Side-chain edits in a nanobody directed at a fungal BTB domain-containing protein

The starting design is a nanobody (VHH) modelled against a BTB domain-containing protein from Mycenaceae, with residues numbered sequentially along each chain. All structures and outcomes here are computed predictions, and none is an experimental measurement.

Target: MSSPPAKRQRTEDAPITRSEIWKRDGSVVLQAANTRFRVHWSILEQSSTVFRYMQALSRPADQPSVDGCPVVEISADPRDVEQLLNALYIPTFLSQKALPLPTVGSLIRLGRKYQFKDLFDSAVARLTDEYPITLEDFDAVRG

Starting design: DVQLVESGGGLVQPGGSLRLSCAASESIIRHPFMAWYRQGPGEQRELVAVINTSGNTGYADSVKGRFTISRDNAKNMVYLLMSNLRPEDTAVYYCNRLGDDPWGQGTQVTVSS

A model of the two together, with the target as the first chain:
């Protein structure tokens, strides 16, 4: 129960949705477009040098927070972020016999962008082994 | 509209120095992190240096002690001072807000004996 305080611009201008990926003990909230994901710095940093720099150089005064977690805005498709986080959090995700091509694409795009090197290499191998598509072919249709 | 313009590259002998400049729109430079990347022929872009709004920095191991990233928020500029250059530093150098689109055209650095 809340009184709507004159339809403040922050409520009308930003319809934020929360992903089902919302870890109760998370330490960071990633925001891609209007979708938020609550996850752990330690999981992101372990696999990505970019996120390690983000964590190490993040300042609380430079970022809003939600429930004690800094909100870090990233320029990425939230559907790609969801696949990346599934790959990081679900131990058997990459062990599936056939990952869908859109999922492999998500992992290639974000693995390259945020320098998740091992994940990127695994996704490229899946692309060539399971779909006989080279990285060059994949990159050519992006453009 | 968001623009990044890198400049200051050129041909230099091993052991030399160059200072790269990045002119960025105000919306880009106000991002919490700005970085320099480099890309050699047939390679992927490699993160070499990062700086936050307060001036704290991080460096790839391959350039620590030789490269210095800095920023001038009043002029919307990010810089990379490269010292003691080696042939393996030859690349196109890009400034960017930590992997986000858009990318500039970059500036070529060639270190050749």

The binder sits mainly on a helical, largely hydrophobic patch formed by target Val50, Tyr53, Met54 and Leu57. Binder Phe33 (CDR1), Leu47 (framework), Val50 (CDR2) and Leu98 (CDR3) cover this patch. In CDR2, Asn52 hydrogen bonds to the backbone of target Leu57, Asn56 to target Arg59, and the Tyr59 backbone to target Tyr53. Framework Gln44 rests against target Phe120, and CDR3 Asp100 pairs with target Lys113. Each design is compared with the template, the best design up to that point, and all edits are to the binder.

The first design carries Leu98His/Gly99Leu in CDR3, where Leu98 lies against target Val50 and Met54 and Gly99 grazes target Lys113. With this pair, the predicted hold on the target loosens sharply. No reliable pose emerges, and the template stays. A polar ring may suit the hydrophobic patch poorly, or leucine may crowd position 99, but the effects cannot be separated.

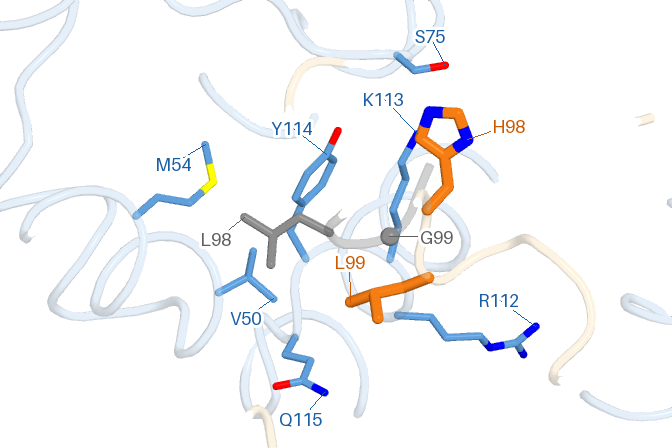
Leu98His/Gly99Leu near target Val50, Met54, Lys113 and Tyr114, with old side chains gray, new ones orange and target residues blue. These views use one predicted model apiece and draw its polar contacts as dashes; the text goes by what most predictions agree on, which may be fewer bonds.

Leu98Phe puts an aromatic ring in place of the same leucine over target Val50 and Met54. Here the edit greatly lowers predicted binding. The model cannot place the binder with confidence, and the edit is dropped. Phenylalanine is also hydrophobic, so shape probably matters at this site as well.

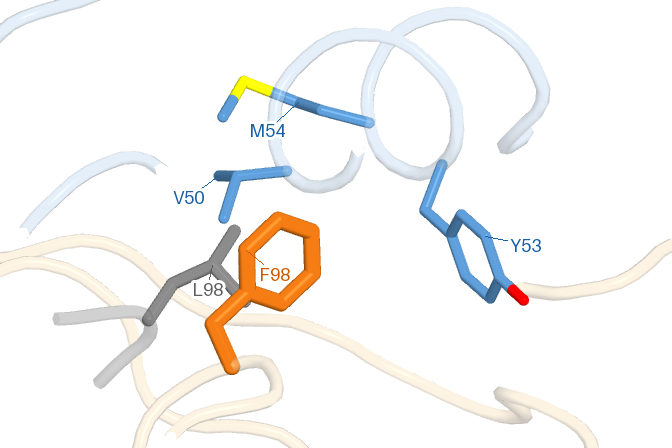
Leu98Phe beside target Val50, Tyr53 and Met54.

Val50Trp enlarges the CDR2 residue that rests on target Tyr53 and Leu57. Our model suggests that it severely hinders recognition of the target. The pose becomes uncertain, plausibly because an indole cannot fit the space that valine fills against the helix. Valine is retained.

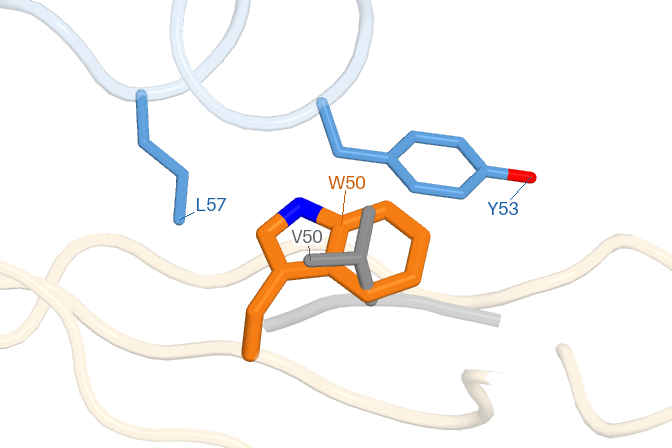
Val50Trp beside target Tyr53 and Leu57.

Leu98Lys brings a positive charge to the contact with target Val50 and Met54. With it applied, binding is predicted to be much reduced. No dependable pose is found, and leucine stays. Burying a charge against nonpolar side chains would be costly, which may explain the loss.

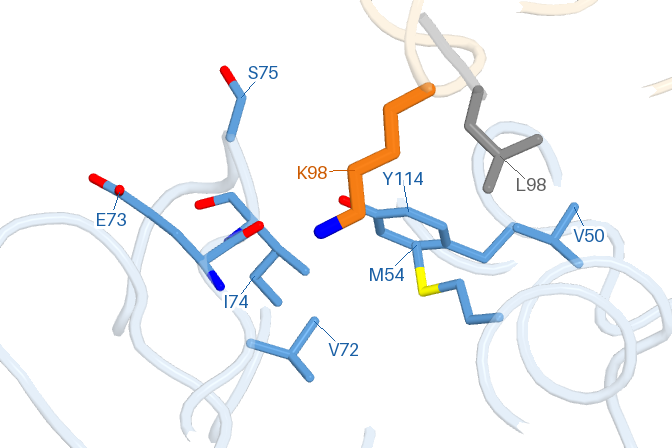
Leu98Lys, laid onto the template's pose, near target Val50, Met54 and Tyr114.

Asp100Phe replaces the CDR3 aspartate that forms a salt bridge with target Lys113. With this edit, the modelled hold on the target tightens, and the design becomes the template. Phe100 lies against target Ile74 and Ser75, while binder Asp101 takes over the salt bridge. Binder Gln44 gains a hydrogen bond to target Arg112, and binder Ser54 meets target Arg59 as Asn56 loses its bond to that residue. The likely benefit is added nonpolar contact without giving up the charge pair.

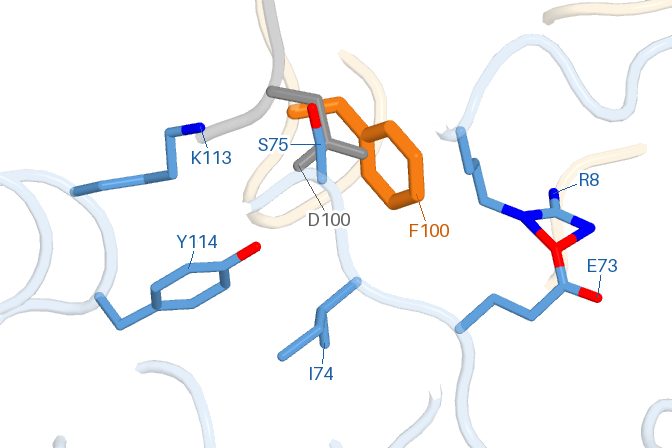
Asp100Phe near target Glu73, Ile74, Ser75 and Lys113.

Pro32Tyr changes a CDR1 proline that, in this template, leans on target Asp62. The edit sharply lowers computed binding. The binder has no well-defined placement, and the edit is discarded. Proline restricts the backbone, so tyrosine may unsettle the loop or simply take up too much room.

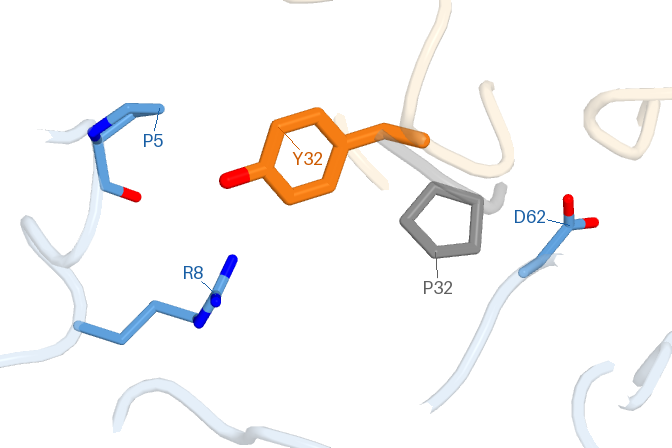
Pro32Tyr, laid onto the template's pose, near target Pro5, Arg8 and Asp62.

Pro32Tyr/Gly58Ala combines that change at the target Asp62 contact with a methyl group on CDR2 Gly58, which only brushes target Tyr53 and Leu57. Our model suggests that the pair strongly hinders recognition. No reliable pose results, and neither edit is kept. Since Pro32Tyr does this alone, the effect of Gly58Ala remains unknown.

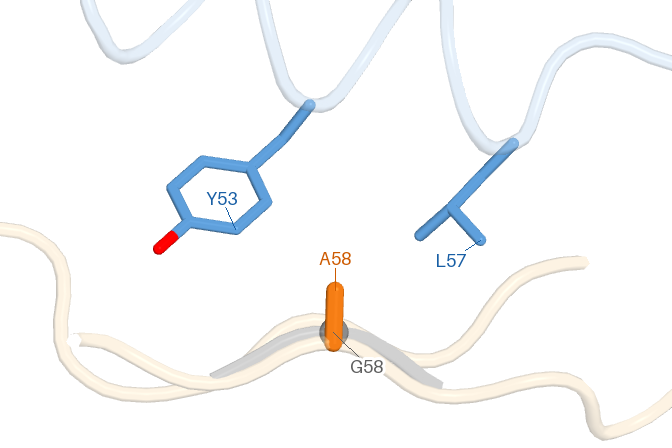
The Gly58Ala edit, laid onto the template's pose, beside target Tyr53 and Leu57.

Thr57Ser removes a methyl group from a CDR2 residue in marginal contact with target Leu57. With it applied, predicted binding is enhanced, and this design becomes the template. Ser57 touches the leucine just as lightly, so the contacts do not explain the gain.

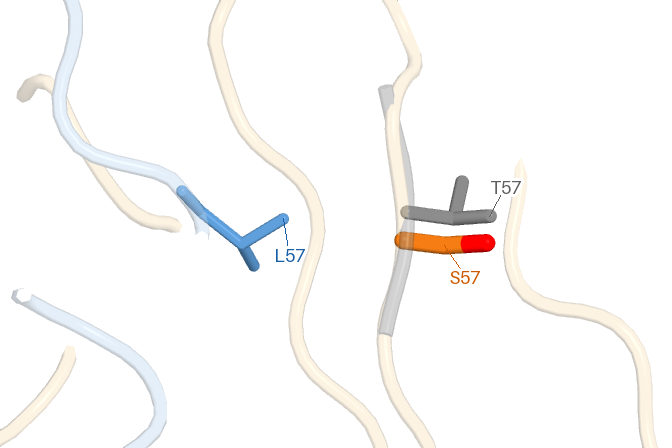
Thr57Ser beside target Leu57.

Pro32Tyr is next made on the Ser57 template, where the proline still meets target Asp62. With the edit, the computed hold loosens greatly. The pose is again uncertain, so the CDR2 change evidently does not make tyrosine acceptable here. The template is unchanged.

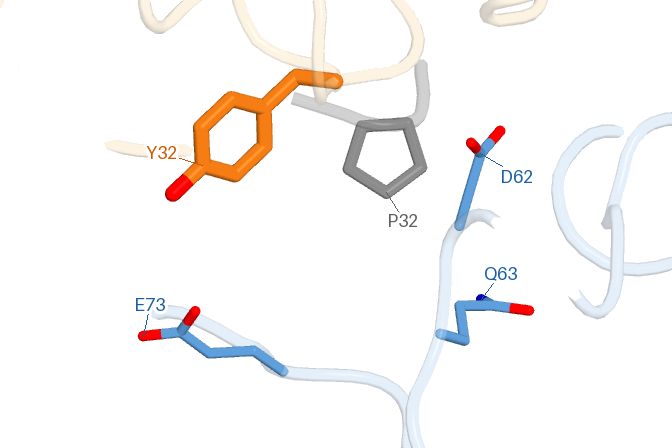
Pro32Tyr, laid onto the template's pose, near target Asp62, Gln63 and Glu73.

Pro32Trp puts a still larger ring at the contact with target Asp62. Here the edit lowers predicted binding by a wide margin. The model settles on no trustworthy pose, and proline stays. As with tyrosine, excess bulk or lost backbone restraint could be responsible.

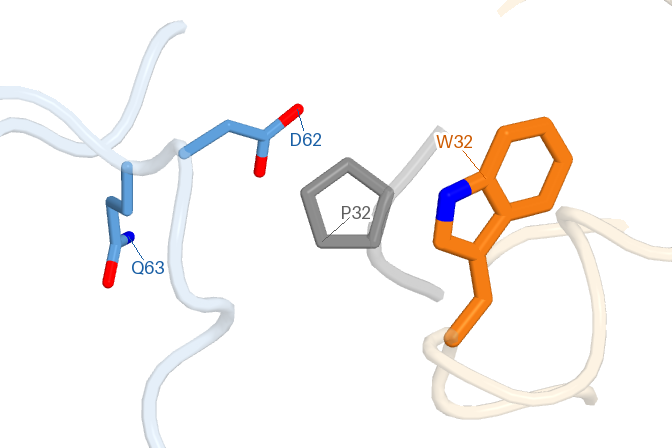
Pro32Trp near target Asp62 and Gln63.

Gly99Tyr adds a side chain to a CDR3 glycine whose backbone now hydrogen bonds to target Tyr114. Our model suggests that it greatly hinders recognition. The binder cannot be positioned reliably, and the edit is dropped. A backbone this close to the target probably leaves too little room for a ring.

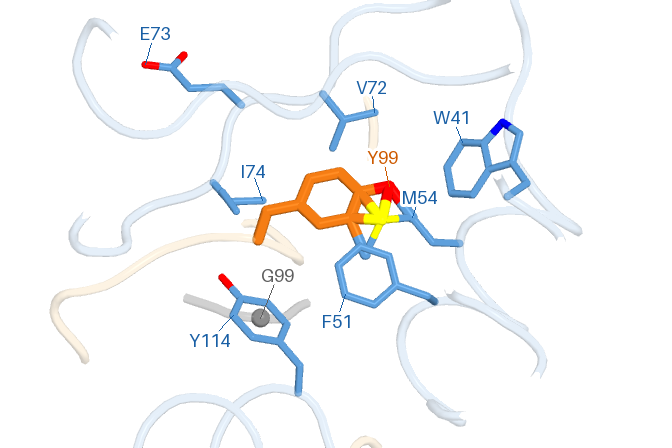
Gly99Tyr among target Trp41, Phe51, Met54, Ile74 and Tyr114.

Pro32Tyr/Gly58Ala is then made on the Ser57 template, altering the contact with target Asp62 and the glancing one with target Tyr53 and Leu57. With both edits applied, binding is expected to be much reduced. The placement is once more unreliable, which Pro32Tyr alone could account for. Neither edit is carried forward.

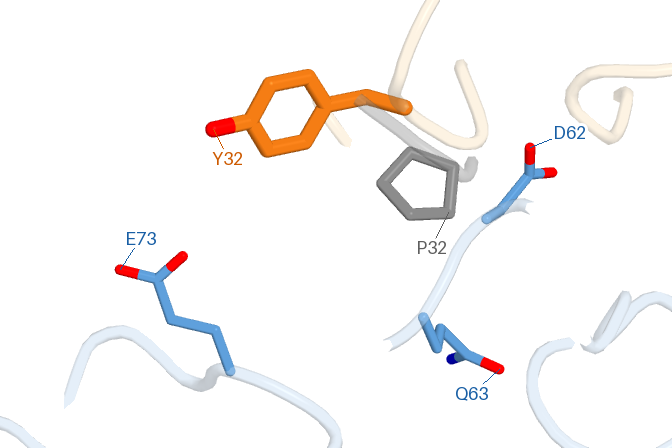
The Pro32Tyr edit, laid onto the template's pose, near target Asp62, Gln63 and Glu73.

Val50Ile adds a single carbon to the binder residue lying on target Tyr53 and Leu57. With this edit, the predicted hold loosens, though less than with tryptophan. Ile50 keeps both neighbors, but a hydrogen bond between the binder's Arg45 backbone and target Gln115 disappears. Even modest extra bulk may shift how the binder sits, and valine remains.

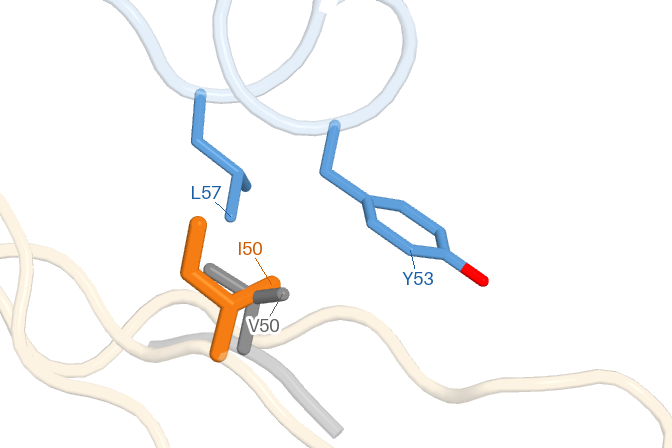
Val50Ile beside target Tyr53 and Leu57.

His31Phe/Gly99Ala changes a CDR1 histidine with no persistent target contact and the glycine whose backbone bonds to target Tyr114. Here the pair raises predicted binding, and the design becomes the template. Ala99 rests against Tyr114, while Phe31 still makes no lasting contact. Binder Arg97 gains a salt bridge with target Glu73, the binder's Asp101 backbone bonds to target Ser75, and binder Pro32 leaves target Asp62. A methyl group may fit where a ring does not and help seat CDR3, but neither edit is tested alone, so the credit cannot be assigned.

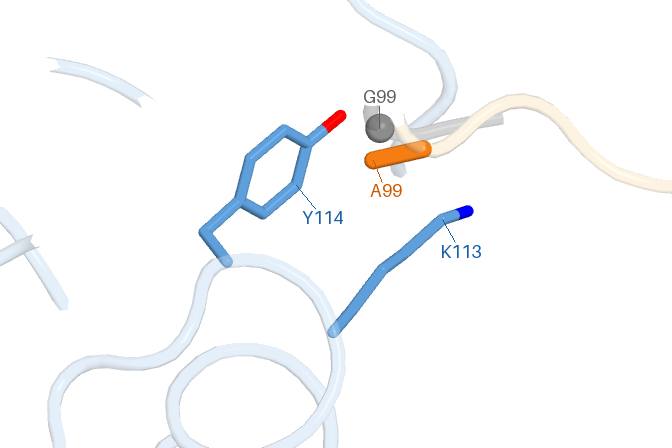
The Gly99Ala edit beside target Lys113 and Tyr114.

Gly58Asp places a carboxylate on the CDR2 glycine that skims target Tyr53 and Leu57. Our model suggests that it has little effect on recognition, and the template stays. Asp58 lies against Tyr53 but gains no salt bridge. The position seems to have room for this side chain without profiting from it.

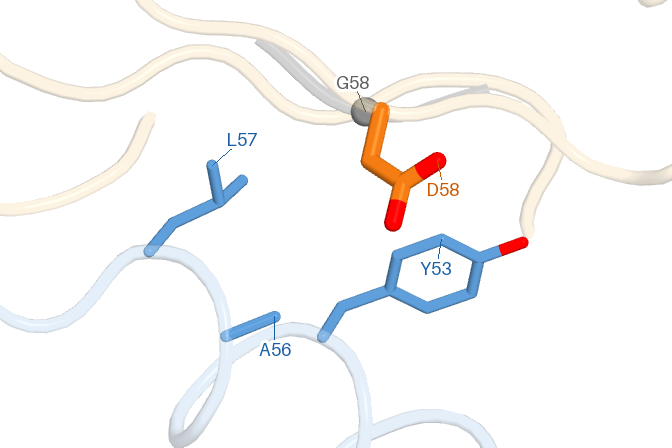
Gly58Asp beside target Tyr53, Ala56 and Leu57.

Arg97Asn/Leu98Met alters the binder's salt bridge to target Glu73 and its contact with target Val50 and Met54. With both applied, modelled binding is greatly reduced. No credible pose is obtained, and the pair is rejected. The lost charge, the loss of leucine's branched shape, or both may be responsible.

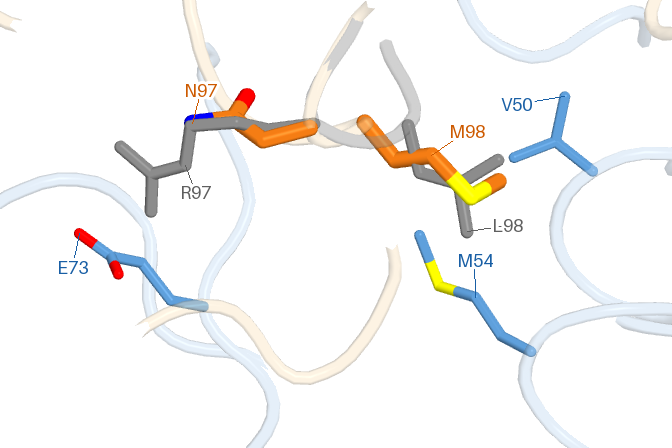
Arg97Asn/Leu98Met, laid onto the template's pose, near target Val50, Met54 and Glu73.

The best design overall carries His31Phe/Thr57Ser/Gly99Ala/Asp100Phe. It is predicted to bind far better than the starting design, and its interface is modelled with confidence.

Final design: DVQLVESGGGLVQPGGSLRLSCAASESIIRFPFMAWYRQGPGEQRELVAVINTSGNSGYADSVKGRFTISRDNAKNMVYLLMSNLRPEDTAVYYCNRLAFDPWGQGTQVTVSS

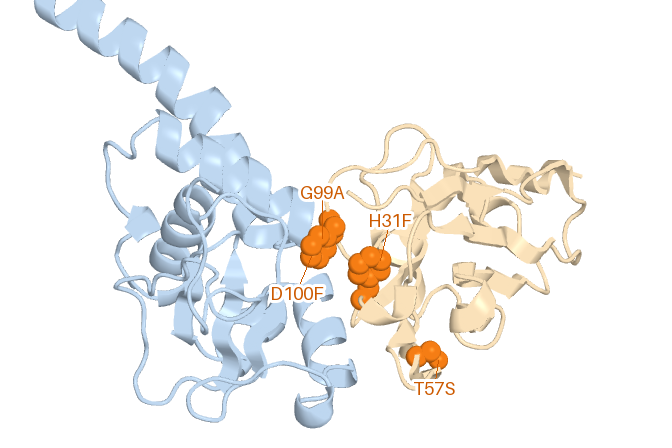
The final complex, with the target pale blue, the binder pale orange and side chains that differ from the start shown as orange spheres.

For this target, the predictions favor close-fitting hydrophobic cover of its Val50, Tyr53, Met54 and Leu57, supplied by binder Phe33, Leu47, Val50 and Leu98. Valine is preferred to larger residues at binder position 50, and leucine to every alternative tried at 98. In CDR3, the favored arrangement has a small Ala99 against target Tyr114 and an aromatic Phe100 along target Glu73, Ile74 and Ser75. Opposite charges flank these, with binder Arg97 meeting target Glu73 and binder Asp101 meeting target Lys113.

Around this core, the modelled interface uses polar binder side chains: Gln44 to target Arg112, Asn52 to the target Leu57 backbone, Thr53 to target Asp62 and Ser54 to target Arg59. The backbone of binder Tyr59 and Ala60 bonds to target Tyr53. Serine is favored over threonine at binder position 57, for no evident reason, and position 58 accepts glycine or aspartate. The predictions argue against large aromatic residues at binder positions 32, 50, 98 and 99, against lysine at 98, and against replacing Arg97 and Leu98 together.